# Editing a minibinder against an SCP2 domain-containing protein

The starting design is a 92-residue minibinder that rests its third and fourth helices against a largely helical patch of its target, an SCP2 domain-containing protein from Actinomycetes. Every structure and outcome here is computed, with nothing measured in a lab.

Target sequence: MPRNSQNRRWRDKVRLSRPLRLHKTRTGGEHVVNAFAEKLELAKLSPEQFTQVLETLHMLGETGAGIELSSLETEVLVDVVQRASREQLKAIADHPELRSAFLDEIFRRMSDHFVPERARHVDFVVAWRFTDGDGEDGFDRFQTVIEDGVCVSSTDLARTPDTTITLSVDDFIRMATGNAAVAAMFVTGKVKVKGEYAPAVRFSGYFDIPKPSGA

Starting design: MEKFFNLSAEKLEKYFGKTSGSSFVDKEDLKEAEKLIEKIKELYEKLGKDEEAKKLFEIMAEHFIKKAKSIESFVDSLELIIQILEIMLEIQ

In silico complex, binder last:
Amino acid sequence: MPRNSQNRRWRDKVRLSRPLRLHKTRTGGEHVVNAFAEKLELAKLSPEQFTQVLETLHMLGETGAGIELSSLETEVLVDVVQRASREQLKAIADHPELRSAFLDEIFRRMSDHFVPERARHVDFVVAWRFTDGDGEDGFDRFQTVIEDGVCVSSTDLARTPDTTITLSVDDFIRMATGNAAVAAMFVTGKVKVKGEYAPAVRFSGYFDIPKPSGA
Amino acid sequence: MEKFFNLSAEKLEKYFGKTSGSSFVDKEDLKEAEKLIEKIKELYEKLGKDEEAKKLFEIMAEHFIKKAKSIESFVDSLELIIQILEIMLEIQ
């Protein structure tokens, strides 16, 4: 029995080849944002200047020019996080609009890099609680549902979680991009887990997110 | 952009101005800002007929400059703007 239309897309196991992307009118903006991310000396920016660059990119993305976080190649995003200082990443986490944009992008890319074969027979719900959020209790909340070979993250909190993971957004950004060791985050208390531990420990293994270059 | 390219050390000193008893505007930073503005003008003109790149640059430059609170941070913003222009020319 087909479970939903998403199952058909992953069956092809074909990442879209993009030899020319003959398609939409977005190549100029994509080249610009990736070039900026690769070439700017981000480590020389104050946290305020870093967020100003990101705010400008966000504002430009609203014009439809293709200059936006979603246009970054994942390898480039991972490298930006690698190069960013802890203070720069904290500034993202403390900026409501940028915080939300980065969480959305990371969760979207987790779905894109999900490897169904590694999660065959896995049904698992993770609740994310991000500290210093705007929610009623001071948390921003998401759920990631892995079910039937599909991984979906959203703010829909209807499922009963098997595991609740609590951490800061800046720690999540580093961890999700391979820029922080999960075990070290756990040992130092930066990541707190409630509920089932074994699935939480295996969670990162379900994804093939590019690793930081030059680590 | 015409307003930006007409900034001089005197206008910048007034803008960031020394306040009696609090801070002063560093003369080396004022000189550096003038040099960087001239370099930005040269790079901007090299964009030539690329009106999309010029418009994108103008939006970014205005945003960074508007947010600068000291001559030092203004100089840092100008250096960032130069990097952006150099990247735009490289991919042109």
């Amino acid at each position: 029995m087909p479970r939903n239309s998403q199952n058909r897309r992953w069956r092809d196991k074909v990442r879209l080849s993009r030899p020319l992307r003959l398609h939409k009118t977005r190549t100029g903006g994509e080249h610009v944002v990736n070039a900026f991310a690769e070439k700017l000396e981000l480590a020389k920016l104050s946290p305020e200047q870093f967020t100003q660059v990101l705010e400008t990119l966000h504002m430009l993305g609203e014009t439809g020019a293709g200059i936006e976080l979603s246009s970054l190649e994942t390898e480039v995003l991972v490298d930006v996080v690698q190069r960013a200082s802890r203070e720069q990443l904290k500034a993202i986490a403390d900026h409501p609009e940028l915080r939300s944009a980065f969480l959305d992008e990371i969760f979207r890319r987790m779905s894109d890099h999900f490897v169904p074969e590694r999660a065959r027979h896995v049904d698992f719900v993770v609740a994310w609680r991000f500290t210093d959020g705007d929610g009623e209790d001071g948390f921003d909340r998401f759920q990631t549902v892995i079910e039937d070979g599909v991984c979906v993250s959203s703010t829909d909190l209807a499922r009963t979680p098997d595991t609740t993971i609590t951490l800061s957004v800046d720690d999540f950004i580093r961890m999700a991009t391979g820029n922080a060791a999960v075990a070290a985050m756990f040992v130092t208390g930066k990541v707190k887990v409630k509920g089932e531990y074994a699935p939480a420990v295996r969670f990162s293994g379900y994804f093939d997110i590019p690793k930081p270059s030059g680590a | 952009m015409e307003k930006f390219f007409n900034l001089s050390a005197e206008k910048l000193e007034k803008y960031f101005g020394k306040t009696s008893g609090s801070s002063f505007v560093d003369k080396e930073d004022l000189k550096e800002a003038e040099k960087l503005i001239e370099k930005i003008k040269e790079l901007y003109e090299k964009l030539g007929k690329d009106e999309e790149a010029k418009k994108l640059f103008e939006i970014m430059a205005e945003h960074f400059i508007k947010k600068a609170k000291s001559i030092e941070s203004f100089v840092d913003s100008l250096e960032l703007i130069i990097q952006i222009l150099e990247i735009m020319l490289e991919i042109q």

On binder helix 3, Leu56, Ile59 and Met60 gather around target Leu60, Phe64 lies against target Gln52 and Val53, and Lys67 forms a salt bridge with target Glu55. On helix 4, Ile84, Ile87 and Met88 surround target Phe36, Leu80 meets target Leu45, and Glu90 pairs with target Lys39.

All edits are to the binder. Each candidate is compared with the baseline, the best design so far.

## 1. F64W

Would the F64W candidate bind more weakly than the baseline, or more strongly?

Prediction: Probably neither; the two are roughly equal.

Tryptophan keeps the contacts Phe64 makes with target Gln52 and Val53, and adds hydrogen bonds to target Thr56 and the Gln52 backbone. The larger ring seems to fit, but its extra contacts bring no clear gain. The baseline stays.

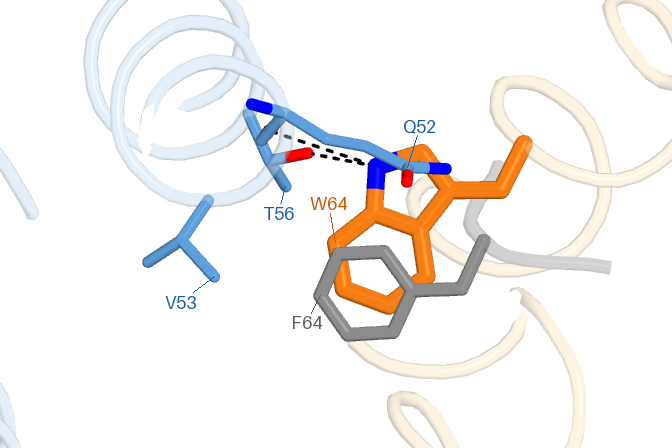
F64W beside target Gln52, Val53 and Thr56, with the old side chain in gray, the new one in orange and target residues in blue. Dashes in these pictures mark polar contacts in a single prediction; the text counts only contacts that most of the models share.

## 2. L80F and I91L

Would L80F with I91L tighten or loosen the grip on the target?

Prediction: Loosen it.

In the baseline, these helix 4 residues make nonpolar contacts, Leu80 with target Leu45 and Ile91 with target Val32 and Ala35. The candidate cannot be placed reliably on the target. Both replacements are hydrophobic, so shape may matter, though neither edit can be singled out. Both are discarded.

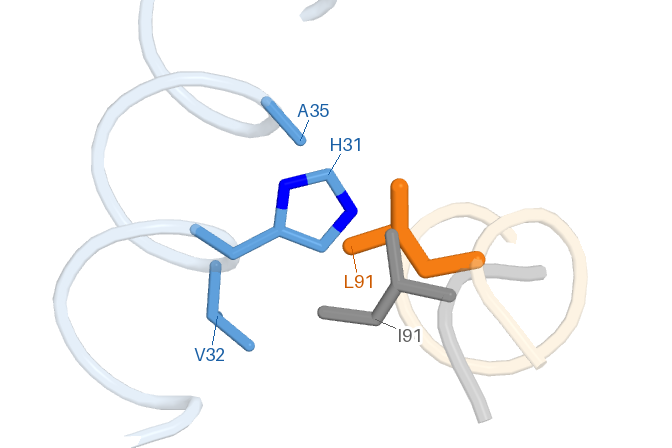
I91L with target His31, Val32 and Ala35.

## 3. K67L and L80Y

Would K67L with L80Y compromise the binder's hold?

Prediction: Yes, it likely would.

Leucine cannot reproduce the salt bridge from Lys67 to target Glu55, and tyrosine brings a bulky ring to the position facing target Leu45. Either could hurt, and no dependable model of the complex emerges to tell them apart. The baseline is unchanged.

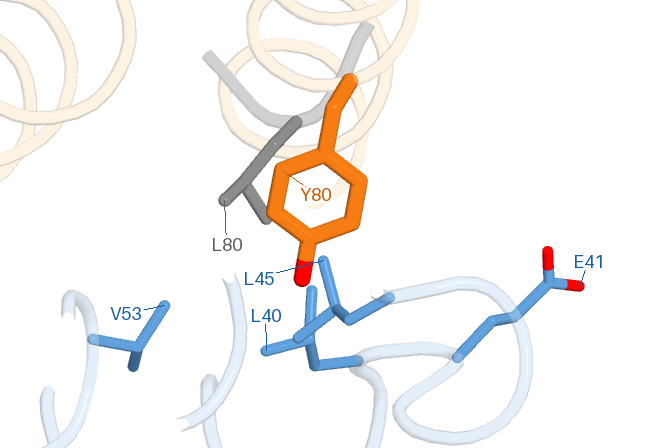
L80Y with target Leu40, Glu41, Leu45 and Val53.

## 4. F64N

Would dropping F64N from consideration mean missing a better binder?

Prediction: No; binding is expected to decline.

A small polar amide replaces the ring lying against target Gln52 and Val53, and the binder's placement becomes uncertain. Since tryptophan is tolerated here, the position probably needs a broad packing surface. Phe64 stays.

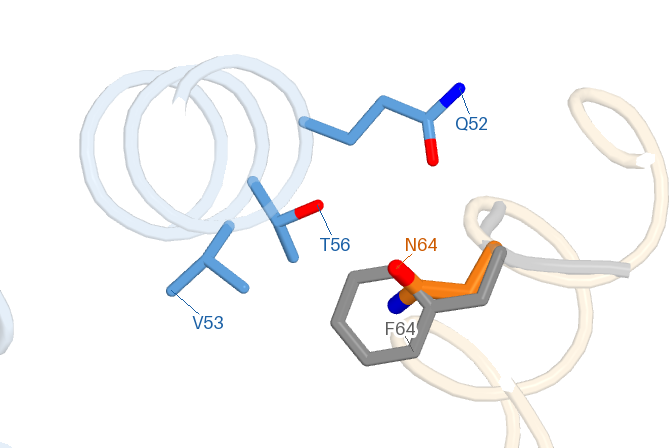
F64N laid onto the earlier design's pose, with target Gln52, Val53 and Thr56.

## 5. S73K and S77K

Is S73K with S77K favorable or unfavorable for binding?

Prediction: Unfavorable.

On helix 4, Ser73 has no lasting target contact and Ser77 only grazes target Gln49. Two long, positive side chains might crowd this edge or repel each other, but the candidate has no trustworthy bound arrangement and the old contacts do not explain the loss. Neither edit is kept.

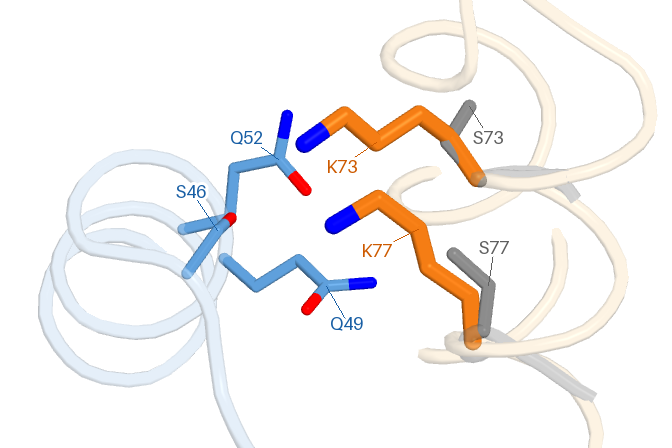
S73K and S77K laid onto the earlier design's pose, with target Ser46, Gln49 and Gln52.

## 6. S22Q and L89I

Is the candidate with S22Q and L89I predicted to bind more strongly?

Prediction: No, it appears comparable.

Binder position 22 lies in a loop and position 89 on helix 4, and neither engages the target steadily before or after. New contacts elsewhere, from His63 to target Thr56 and Leu80 to target Val53, make no evident difference. The starting design remains the baseline.

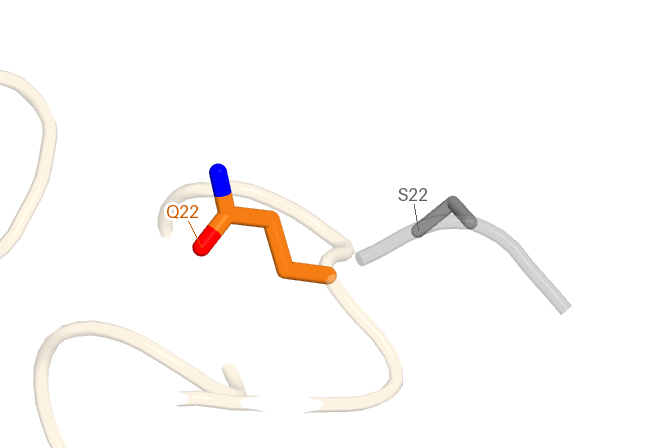
S22Q with the old binder laid onto the new pose and no target residue near enough to draw.

## 7. L56K, F64L, L80A and I87L

Would L56K, F64L, L80A and I87L together make binding weaker or stronger?

Prediction: Weaker, most likely.

Lysine puts a charge where Leu56 meets target Leu60 and Ile67. Binder positions 64 and 80 lose bulk, and position 87 changes its branching beside target Phe36. The candidate finds no convincing fit, plausibly from lost hydrophobic packing, but the blame cannot be divided. All four edits are discarded.

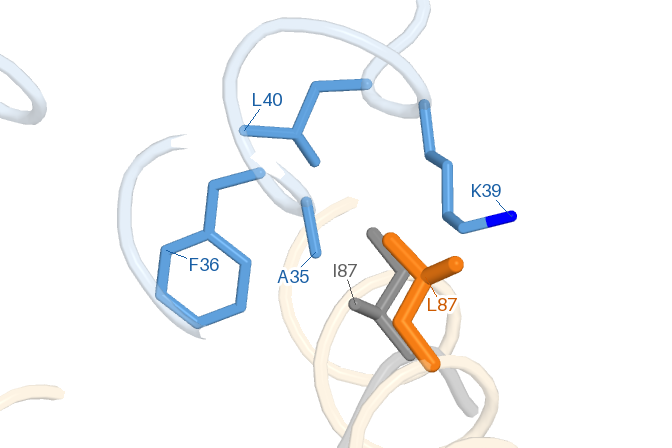
I87L laid onto the earlier design's pose, with target Ala35, Phe36, Lys39 and Leu40.

## 8. L56S

Would L56S tighten or loosen the grip?

Prediction: Loosen it.

Serine is short and polar, a poor substitute for leucine against target Leu60 and Ile67, and the binder can no longer be positioned with confidence. This lone edit suggests that binder position 56 needs nonpolar bulk. The baseline stands.

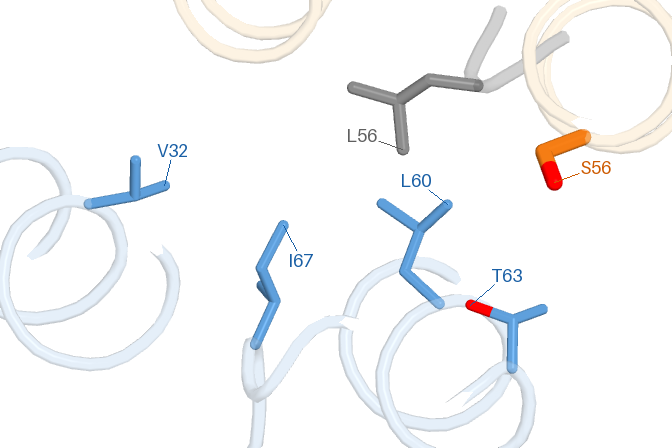
L56S with target Val32, Leu60, Thr63 and Ile67.

## 9. H63N

Would H63N compromise the binder's hold?

Prediction: Unlikely; the hold would probably tighten.

On helix 3, His63 only brushes target Gln52, Glu55 and Thr56. Asn63 makes a hydrogen bond to that threonine, so the compact amide appears better placed than the ring to meet its hydroxyl. H63N enters the baseline.

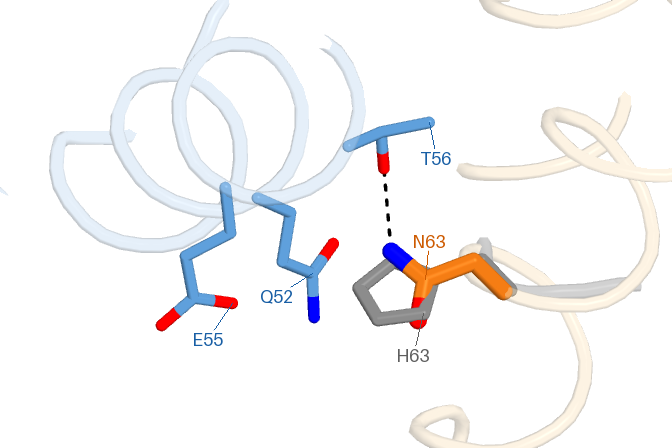
H63N with target Gln52, Glu55 and Thr56.

## 10. E52D, A53I, L56F and S77N

Would passing over the combination of E52D, A53I, L56F and S77N mean missing a better binder?

Prediction: Yes; it is expected to bind better.

In the baseline, Leu56 touches target Val32, Leu60 and Ile67. Phe56 gives up target Leu60 but adds target Val33, Phe36 and Leu57, apparently filling a hydrophobic hollow more fully. Binder positions 52 and 53, previously without steady contacts, now meet target Gly28 and skim target Val32, respectively. Asn77 lightly touches target Gln49 and Gln52.

The ring is an appealing explanation, but no candidate isolates it. All four edits carry forward.

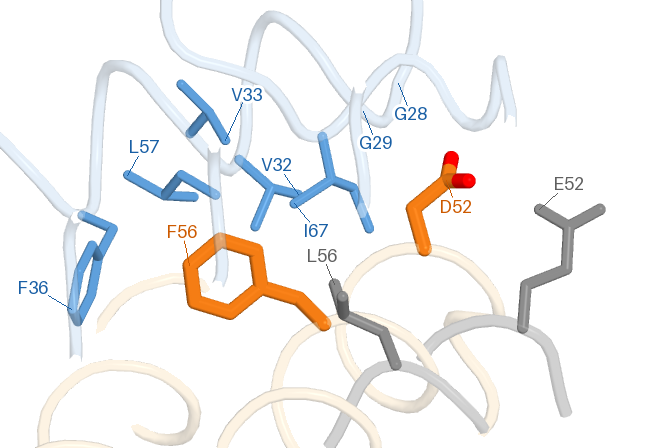
L56F and E52D with target Gly28, Val32, Val33, Phe36, Leu57 and Ile67.

## 11. K55L and M60L

Is K55L with M60L favorable or unfavorable for binding?

Prediction: Favorable.

Lys55 hardly reaches target Ala65 and Ile67, whereas Leu55 settles against target Leu60, a plausible match for a nonpolar side chain. The binder's own new Leu60 keeps target Thr56 but loses the methionine's contacts with target Phe36 and Val53. The Asn63 hydrogen bond also drops out, so contacts explain the gain only in part. Both edits join the baseline.

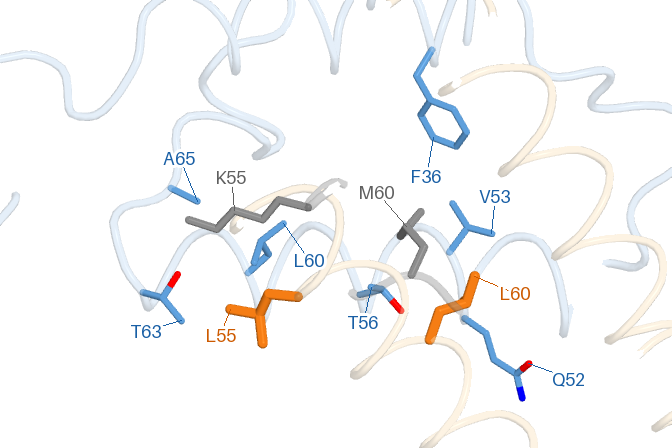
M60L and K55L with target Phe36, Val53, Thr56, Leu60 and Ala65.

## 12. I59V

Is the I59V candidate predicted to bind more strongly?

Prediction: No, it appears to bind more weakly.

On helix 3, Ile59 touches target Thr56, Met59 and Leu60. Valine, one carbon smaller, loses the methionine. Other contacts shift too, including a lost hydrogen bond from the binder's Asp76 backbone to target Gln49, so size alone may not be the cause. The edit is not kept.

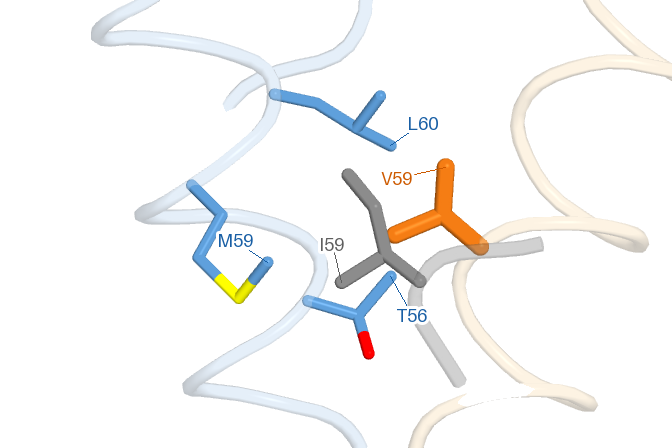
I59V with target Thr56, Met59 and Leu60.

## 13. L80S and I87L

Would the candidate with L80S and I87L bind more weakly than the baseline, or more strongly?

Prediction: Far more weakly, most likely.

Ser80 trades leucine's packing against target Leu45 and Gln49 for a hydrogen bond to that glutamine. Leu87 retains target Phe36, Lys39 and Leu40, although neighboring binder Met88 loses target Val32 and Phe36. The hydrogen bond probably cannot repay the lost nonpolar contact, but either edit may contribute. Both are discarded.

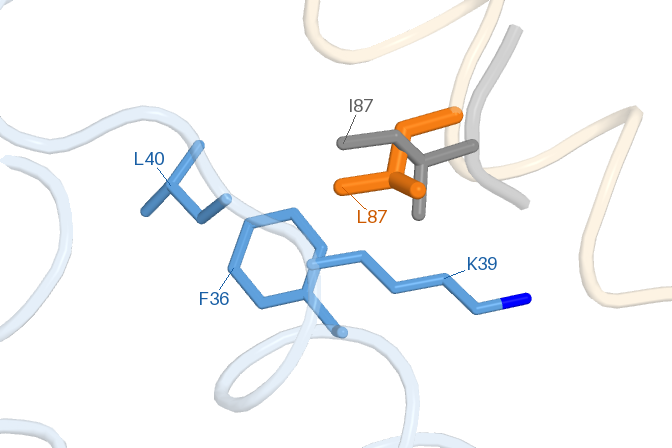
I87L with target Phe36, Lys39 and Leu40.

## 14. D52T and Q83K

Would D52T with Q83K tighten or loosen the grip?

Prediction: Loosen it.

In this baseline, Asp52 forms a salt bridge with target Arg26 and touches target Ala65 and Ile67. Uncharged threonine keeps only the isoleucine. On helix 4, Gln83 hydrogen-bonds to the backbone of target Glu41, while Lys83 finds no steady partner. Either polar loss could account for the decline. The baseline stays.

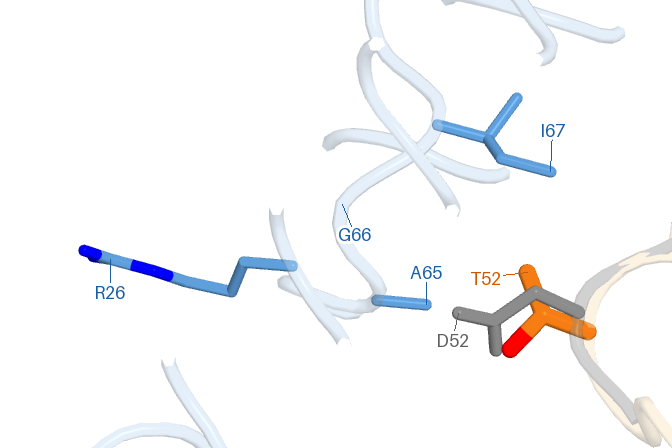
D52T with target Arg26, Ala65, Gly66 and Ile67.

## 15. N6R and I59P

Would N6R with I59P compromise the binder's hold?

Prediction: Unlikely; the hold would probably tighten.

Binder position 6, on helix 1, has no steady target contact in either form. Pro59 keeps target Leu60 but loses target Thr56 and Met59. Nearby, Asp52 shifts to target Gly28 and Gly29, and Leu55 to target Ile67.

Proline often bends a helix and might reseat this stretch, but the contacts do not settle the cause or separate the edits. Both are kept.

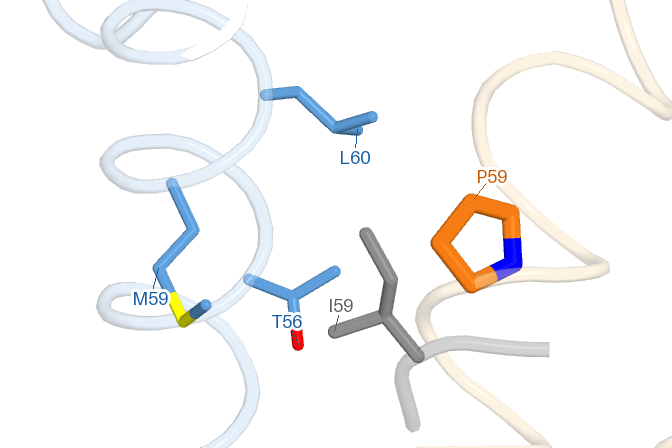
I59P with target Thr56, Met59 and Leu60.

## The resulting design

Candidate 15 is the best overall and is predicted to bind far better than the start, with a confidently modelled interface. It carries N6R, E52D, A53I, K55L, L56F, I59P, M60L, H63N and S77N.

Final design: MEKFFRLSAEKLEKYFGKTSGSSFVDKEDLKEAEKLIEKIKELYEKLGKDEDIKLFFEPLAENFIKKAKSIESFVDNLELIIQILEIMLEIQ

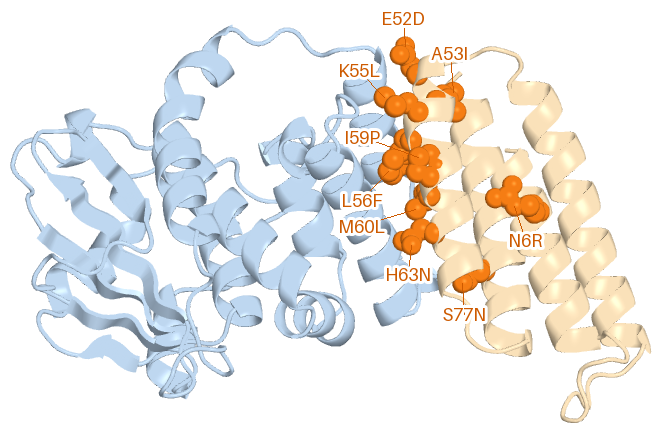
The whole final complex, with the target pale blue, the binder pale orange and side chains that differ from the start as orange spheres.

## What this target wants

The predictions favor a hydrophobic face spanning two binder helices. On helix 3, aromatic Phe56 reaches target Val33, Phe36, Leu57 and Ile67, supported by nonpolar residues at 53, 55 and 60 and a large ring at 64. On helix 4, Leu80 covers target Leu45, while Ile84, Ile87, Met88 and Ile91 enclose target Phe36.

Around that face, they favor polar side chains with specific partners: Asn63 with target Thr56, Asn77 with target Gln49, Lys67 with target Glu55, and Glu90 with target Lys39. Keeping binder Asp52 and Gln83 is also preferred.

They disfavor small polar residues at binder positions 56 and 64 and paired lysines at 73 and 77. Every candidate that replaces Leu80 fares worse, though always alongside other edits. Binder position 59 follows no simple size rule: valine lowers predicted binding, while proline, tried only with N6R, belongs to the best design.